Reshaping a minibinder against a Bet v I family protein

The surface this binder covers is mainly one face of a helix near the target's C-terminus, where alanines and leucines lie among lysines and glutamates, together with nearby loops. The target is a Bet v I/Major latex protein domain-containing protein from Euphorbiaceae, and the binder is a helical chain of 63 residues. All structures and binding outcomes described here are computed predictions, not measurements.

Target sequence: MGVLTFEREMAAAIPPTKMFKVFVLEADTAIPKILPQVVKNVEIIEGNGGPGTIKKTSFAEGREVKYIKTQIDATDKDNFTHCYSAIGGDPWMDALEKVSYEIKMVSSSDGGSIIKTTTKYYPKENGEINEDQIKIGAEKGLALFKAVEAYLLANPDAYN

Starting binder: PLSEEERKELEELYEEFEEEIEKLGNPELARVVRQLFDFFPDDDDDFVDFFKDFFRQVLKDRQ

Backbone model:
Amino acid sequence: MGVLTFEREMAAAIPPTKMFKVFVLEADTAIPKILPQVVKNVEIIEGNGGPGTIKKTSFAEGREVKYIKTQIDATDKDNFTHCYSAIGGDPWMDALEKVSYEIKMVSSSDGGSIIKTTTKYYPKENGEINEDQIKIGAEKGLALFKAVEAYLLANPDAYN
Amino acid sequence: PLSEEERKELEELYEEFEEEIEKLGNPELARVVRQLFDFFPDDDDDFVDFFKDFFRQVLKDRQ
């Protein structure tokens, strides 16, 4: 089984400067604050926040996934682009080597954002990955973007 | 999938939250909340609890 690639596009009513600040630049503190029912905390366990940094995201108690480890691959603040990879976790799918994510945000004509995501699933040698479960997980990811958008619309002074 | 009871509870909570949003005159928030409600995955009961907790959090943070 080769690399599985999924591309998604979502519109948001928040300009890219604020969306990128929350989801990328200040995500380690913003996401646990906005979504404490999902994310307990984010810790840098290696590196200084730039490429090569490894983070551990611990999920809220009771959730099926306890934590994931991600590595920052690249960040381009001027073009609102961020690339990172999930490289481990508890639990972790045995068939999966890693998952890479690319997020790119562009201005929309109405003053908001268009958020483009590319997710690539890298199976291990002879690994088989269930595409239906991947699609379900991707839908949960889009719902989280919508939840953050709702929070920022309800709290327009946050993260200025 | 959501039970009939769970879906009805969510719809009632959504209507309550929509009324509060309408009082604030925030049409973009109303649209996004509707999109979030409609975007609910069929097979994840955790989103019922998430939705309830999230709406309560949003209303509380506005104090």

The binder meets this surface with its second and third helices. Each step edits the current lead, initially the starting design, and is compared with it.

1. For the E28Q variant, binding to the target probably persists unchanged. The binder's E28, near the start of helix 2, rests against target L153. Glutamine keeps this contact and also reaches target A13, while binder F54 loses touch with target Y151. The two side chains are similar in shape, which suggests that the negative charge contributes little here. The edit is not kept.

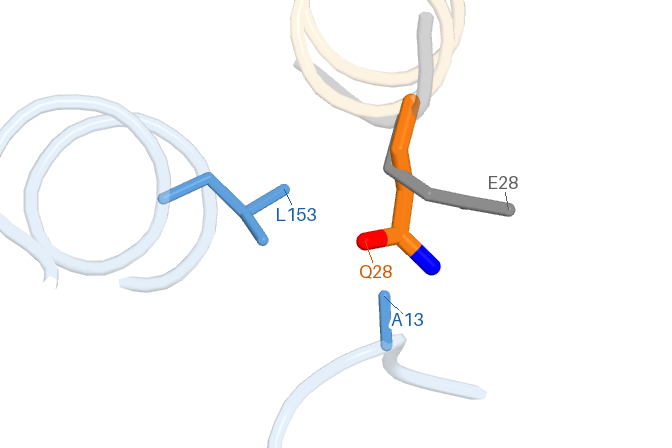
E28Q beside target A13 and L153, with the old side chain in gray, the new one in orange and target residues in blue. These views use one predicted model apiece and draw its polar contacts as dashes; the text follows the consensus of the predictions, so the two can differ.

2. Given L29M/Q57F, the variant is expected to fall short of the current lead in binding the target. In the lead, L29 of helix 2 nestles against target A150, L153 and A154, while Q57 of helix 3 hydrogen-bonds to the backbone of target K33 and I34 and touches target P36. The variant cannot be placed reliably on the target, so its contacts are unknown. Methionine is more flexible than leucine, and a phenylalanine ring cannot replace those hydrogen bonds. Either edit could be responsible, and both are dropped.

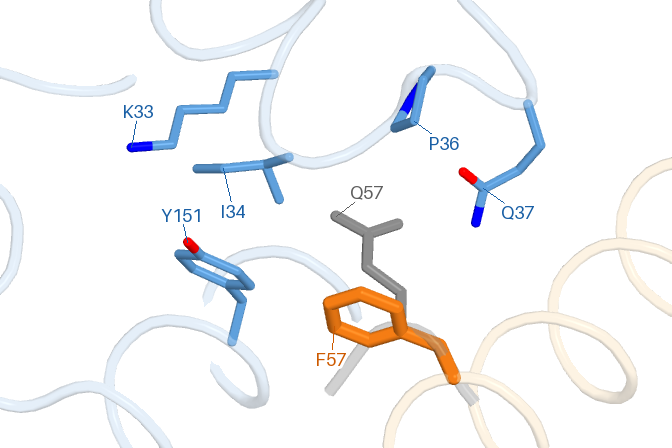
Q57F near target K33, I34, P36, Q37 and Y151, with the variant laid onto the earlier design's pose.

3. Against the target, F39I/F40L makes for a better binder in the prediction. Both positions lie in helix 2. Isoleucine at 39 covers target L142 and A143, as the phenylalanine did, and position 40 has no lasting contact with the target before or after. Helix 3 adjusts: binder D46 meets target R63, binder F47 takes over target V38 from binder F50, and binder D53 gains a hydrogen bond to target Q37, while binder F54 leaves target A147 and Y151. Smaller hydrophobic side chains may let the helices settle more comfortably, although neither edit can be credited alone. The variant becomes the current lead.

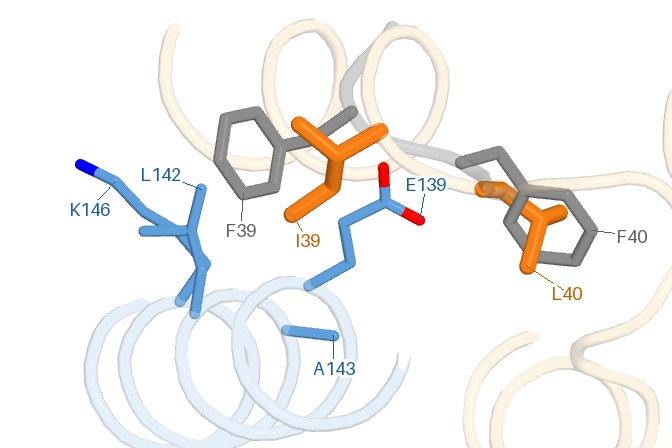
F39I/F40L with target E139, L142, A143 and K146.

4. With F50L, the binder is predicted to bind more weakly than the current lead. The ring of F50, in helix 3, spans target L35, Q37 and A147, linking a loop to the C-terminal helix. Leucine touches only the loop, at target Q37 and V38. The pose shifts, and binder F54 regains target Y151, but the contact of binder F47 with target V38 and the hydrogen bond from binder D53 are lost. Leucine is probably too small to fill this space, and F50 stays.

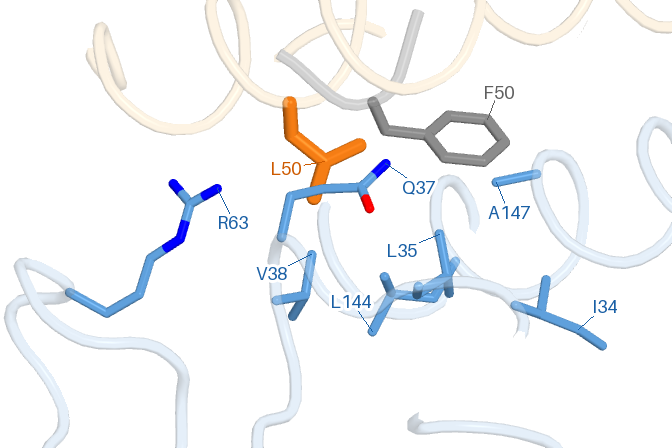
F50L among target I34, L35, Q37, V38, R63, L144 and A147.

5. For L29Y/L36V/I39K/D53Y, predicted binding is far weaker than that of the current lead. The edits in helix 2 disturb a hydrophobic stripe, in which binder L29 covers target A150, L153 and A154, binder L36 covers target A143, K146 and A147, and binder I39 covers target L142 and A143. D53Y also replaces the side chain that hydrogen-bonds to target Q37. No dependable model of the complex emerges. Added bulk at 29, a shorter reach at 36 and a charge at 39 are all plausible causes that cannot be separated here. None of the edits is kept.

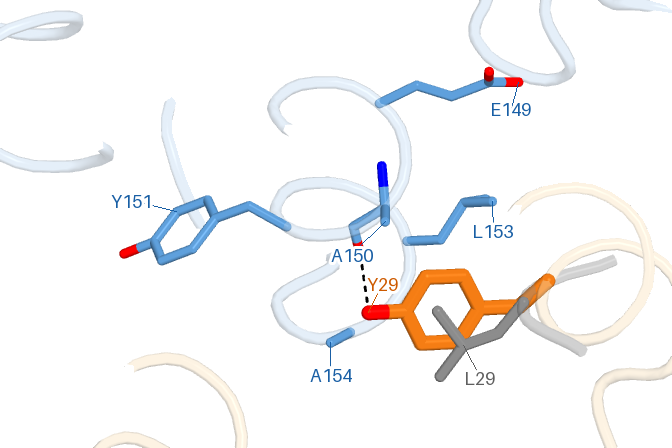
L29Y with target E149, A150, Y151, L153 and A154.

6. With L29Q, the binder likely ranks far below the current lead. This lone edit isolates position 29, and the binder's placement again becomes uncertain. Glutamine is close to leucine in size, but target A150, L153 and A154 present nonpolar side chains. Burying an amide there would probably cost its hydrogen bonds to water with little in return. The lead retains L29.

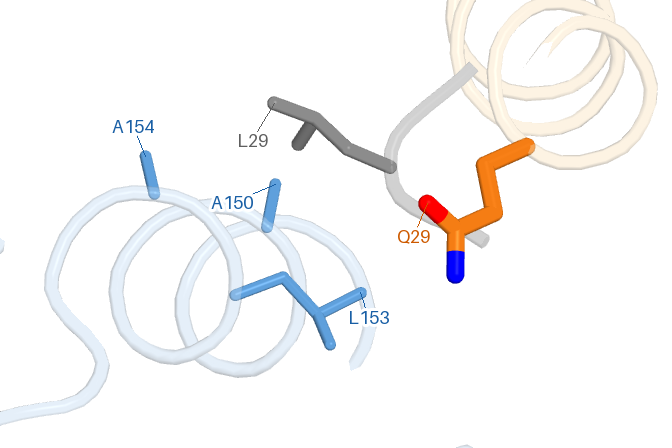
L29Q at target A150, L153 and A154, with the variant laid onto the earlier design's pose.

7. For the L29F variant, binding to the target probably deteriorates. Leucine's contacts with target A150, L153 and A154 give way to a complex too uncertain to interpret. Phenylalanine is hydrophobic, and the predicted loss is smaller than with glutamine, but nonpolar character alone does not seem to suffice. A broad, rigid ring may fit this patch less well than a compact branched side chain. The edit is set aside.

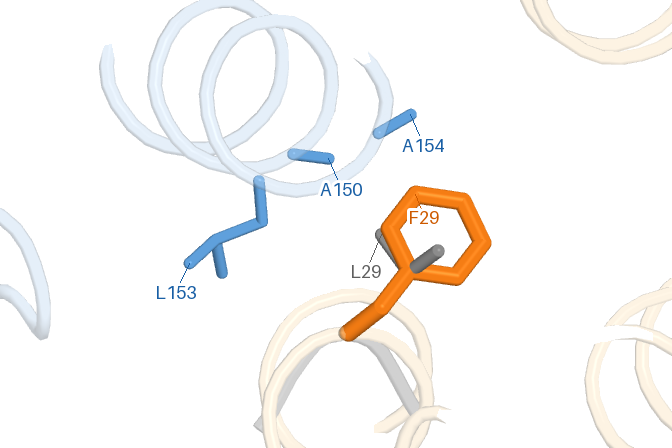
L29F facing target A150, L153 and A154.

8. Given D43T, the variant is expected to surpass the current lead by a large margin in binding the target. The binder's D43, at the end of helix 2 in a run of aspartates, makes no persistent contact. Threonine lies against target E139 and K140, and the pose shifts. Binder I39 now reaches target E139 and binder P1 reaches target I136, while binder D42 comes close to the like charge of target E139. In exchange, helix 3 gives up the contacts of F47 with target V38 and F50 with target A147, along with the hydrogen bond from D53. A small neutral residue plausibly lets this acidic segment approach the target's glutamate, with its methyl group meeting the nonpolar stems of the charged side chains. D43T is carried forward.

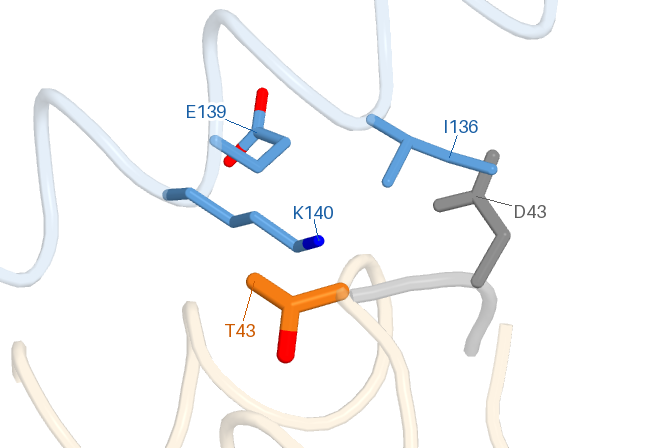
D43T near target I136, E139 and K140, with the old binder laid onto the new pose.

9. Against the target, I39V/L40N makes for a far worse binder in the model. The binder's I39 now spans target E139, L142, A143 and K146, whereas valine reaches only L142 and A143. Binder L40 merely grazes target A143, and asparagine holds no contact. Binder P1 and D42 lose their hold on target I136 and E139, although binder D44 gains a salt bridge to target R63. The shorter reach at 39 may be the cause, or a polar residue at 40 may loosen the binder's own core. Both edits are discarded.

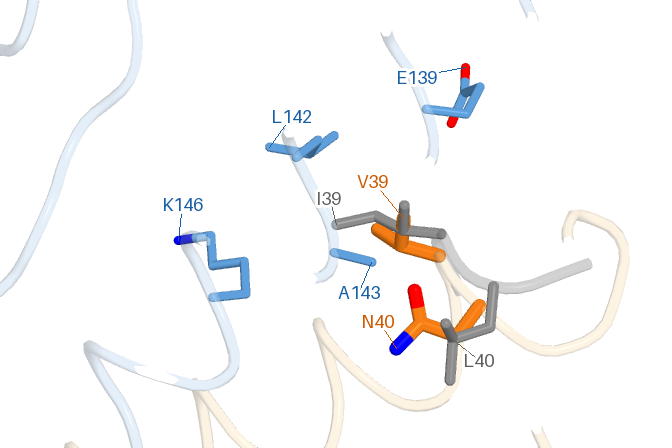
I39V/L40N with target E139, L142, A143 and K146.

10. With D46E/R62N, the binder is predicted to bind more strongly than the current lead. These edits lie at opposite ends of helix 3. Binder D46 sits near the like charge of target E64, whereas the longer glutamate lies along target R63 and hydrogen-bonds to the backbone of E64. At binder position 62, asparagine still touches target A154 but loses arginine's hydrogen bond to its backbone. The contacts point to D46E as the likelier source of the gain, though it is not tested alone. Both edits enter the lead.

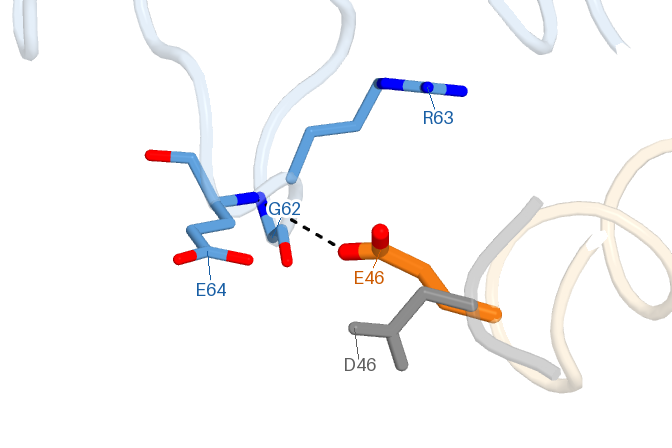
D46E beside target G62, R63 and E64.

11. For E28K/D53E/V58L/N62Q, predicted binding is stronger than that of the current lead. Binder K28 and E53 keep their predecessors' contacts, with target L153 and Q37 respectively. The clearer changes come late in helix 3, where V58 only brushes target A154 but leucine settles against both Y151 and A154. Glutamine at binder position 62 restores the hydrogen bond to the backbone of target A154. Meanwhile, binder L36 loses target A147 and binder F47 loses target A143. Longer side chains at 58 and 62 may close a gap at the end of the target helix, but the gain belongs to the whole set, which is carried forward.

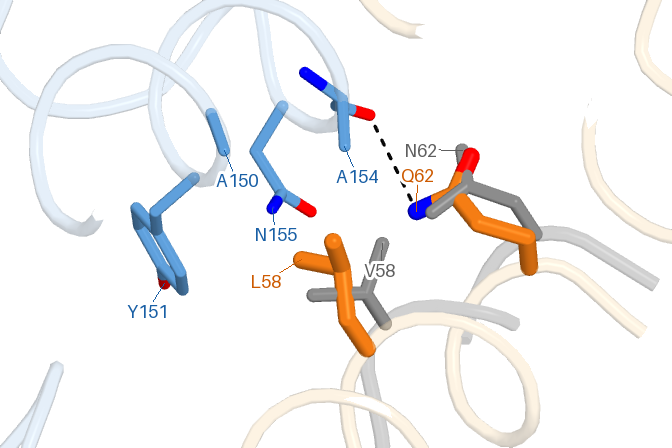
V58L/N62Q with target A150, Y151, A154 and N155.

12. With F55M, the binder likely ranks alongside the current lead. Neither side chain at this helix 3 position stays in contact with the target, and the only addition is that binder Q35 leans against target K146. One large nonpolar residue seems able to stand in for another at this site outside the interface. The lead keeps F55.

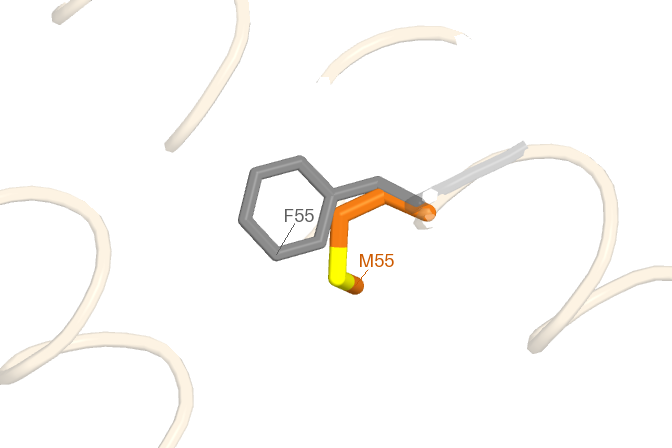
F55M, with no target residue close enough to be drawn.

13. For the L29Y/D44F variant, binding to the target probably deteriorates sharply. The edits replace the leucine that covers target A150, L153 and A154 and remove the salt bridge between binder D44, in the loop after helix 2, and target K140. The resulting pose is unreliable. The losses with other residues at 29 make tyrosine a likely culprit, so this step cannot show what the salt bridge is worth. Neither edit is kept.

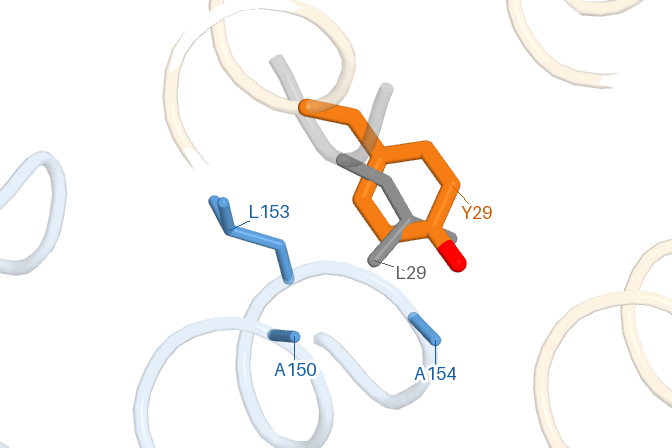
L29Y next to target A150, L153 and A154.

14. Given E18A/D42K, the variant is expected to fall short of the current lead in binding the target. Position 18, in helix 1, is outside the interface with either residue. At binder position 42, lysine keeps aspartate's contact with target E139 and removes the pairing of like charges, but forms no salt bridge. Binder L58 gains target A150, while binder P1 loses target I136. These contacts do not clearly explain the decline, and the lead is unchanged.

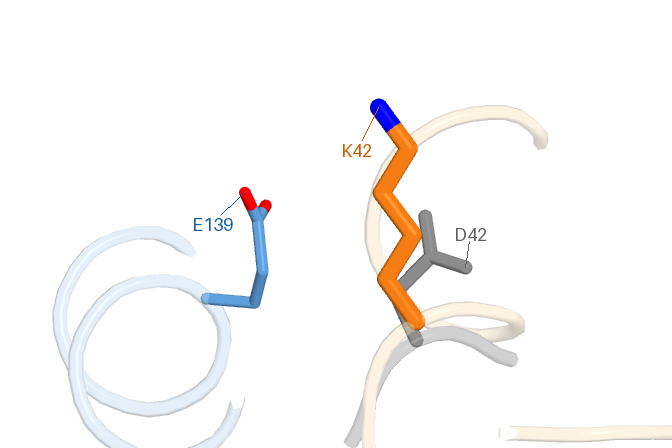
D42K beside target E139.

15. Against the target, D42K/R56D makes for an essentially unchanged binder in the prediction. Binder K42 again rests on target E139 without a salt bridge, position 56 in helix 3 stays out of contact, and binder F47 regains target A143. Reversing the charge at 42 thus brings no gain with either partner edit, perhaps because water screens this edge of the interface. The difference from step 14 could reflect a cost of E18A or compensation by R56D. The pair is not adopted.

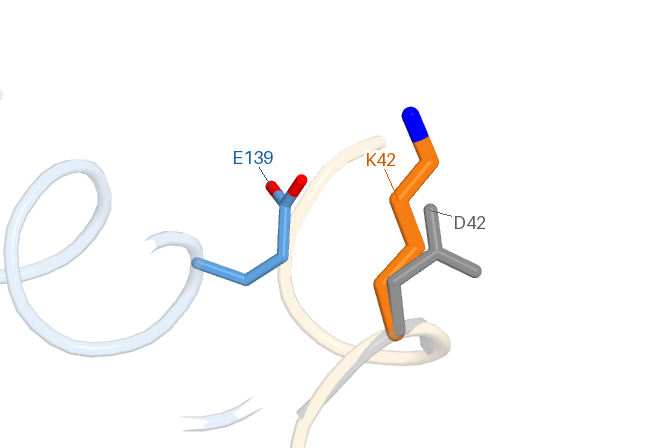
D42K with target E139.

16. With Q35F/F47I, the binder is predicted to bind far more weakly than the current lead. In helix 2, Q35 hydrogen-bonds to target K146, and phenylalanine trades that bond for nonpolar contact with target L142 and K146. In helix 3, F47 lies against target K140 and L144, whereas isoleucine meets E139 and K140 and misses the leucine. Binder E46 gains a salt bridge to target R63, and binder F50 reaches target L35 and A147, but binder P1, L36 and I39 lose target I136, A143 and E139, respectively. The new contacts apparently cannot offset the loss of the hydrogen bond, the ring or both. The edits are dropped.

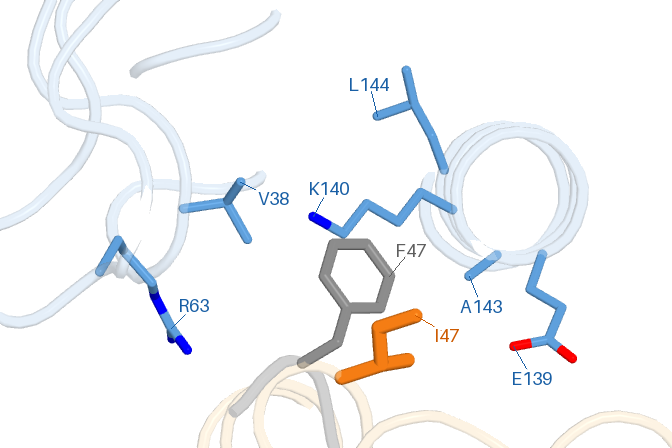
F47I among target V38, R63, E139, K140, A143 and L144.

17. For V32Q/L36V/F47Q/L58I, predicted binding is far weaker than that of the current lead. Glutamines replace binder V32, which fits among target K146, E149, A150 and L153, and binder F47, which covers target K140 and L144. L36V shortens the side chain over target A143 and K146, and L58I moves the branch point of the one against target Y151 and A154. The variant finds no trustworthy pose. Polar groups at buried sites are a reasonable suspect, but no single edit can be blamed, and none is kept.

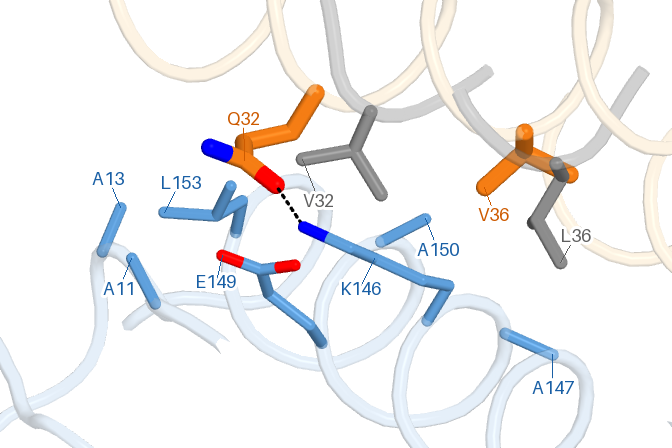
V32Q/L36V with target A11, A13, K146, A147, E149, A150 and L153.

The best design overall is the lead from step 11, which carries E28K/F39I/F40L/D43T/D46E/D53E/V58L/R62Q relative to the start. Its interface is modelled with confidence, and it is predicted to bind far better than the starting design.

Final binder: PLSEEERKELEELYEEFEEEIEKLGNPKLARVVRQLFDILPDTDDEFVDFFKEFFRQLLKDQQ

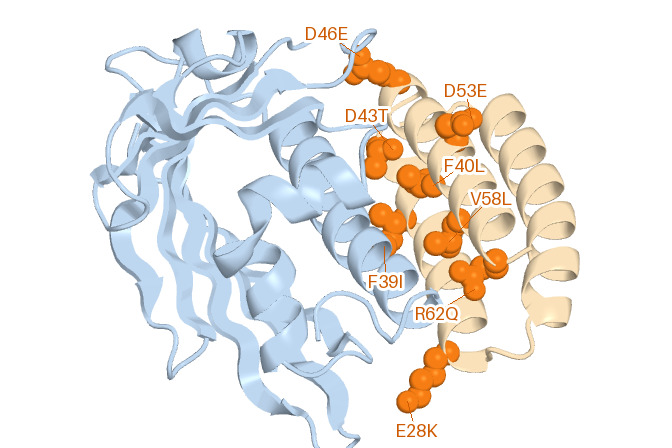
The whole final complex, with the target in pale blue, the binder in pale orange and the side chains that differ from the start as orange spheres.

For this target, the predictions favor a stripe of aliphatic side chains, binder L29, V32, L36 and I39, laid along the C-terminal helix. Leucine at 29 and a small neutral threonine at 43, against target E139 and K140, have the most direct support. A second row, binder F47, F50, F51 and F54, sets aromatic rings against target L144, A147 and the adjoining loops, with single-edit evidence for the ring at 50. Binder L58 extends the nonpolar cover to target Y151 and A154.

Around this core, the favored design has polar side chains that reach specific partners: Q35 to target K146, D44 to target K140, E46 to the backbone of target E64, and Q62 to the backbone of target A154. These are less firmly established, because they were changed only alongside other edits. Binder positions 28 and 55 appear tolerant, and a positive charge at 42 shows no advantage. The predictions argue against a polar or aromatic residue at 29, aspartate at 43 and leucine at 50, and more tentatively against shortening or adding polarity to the other hydrophobic contacts.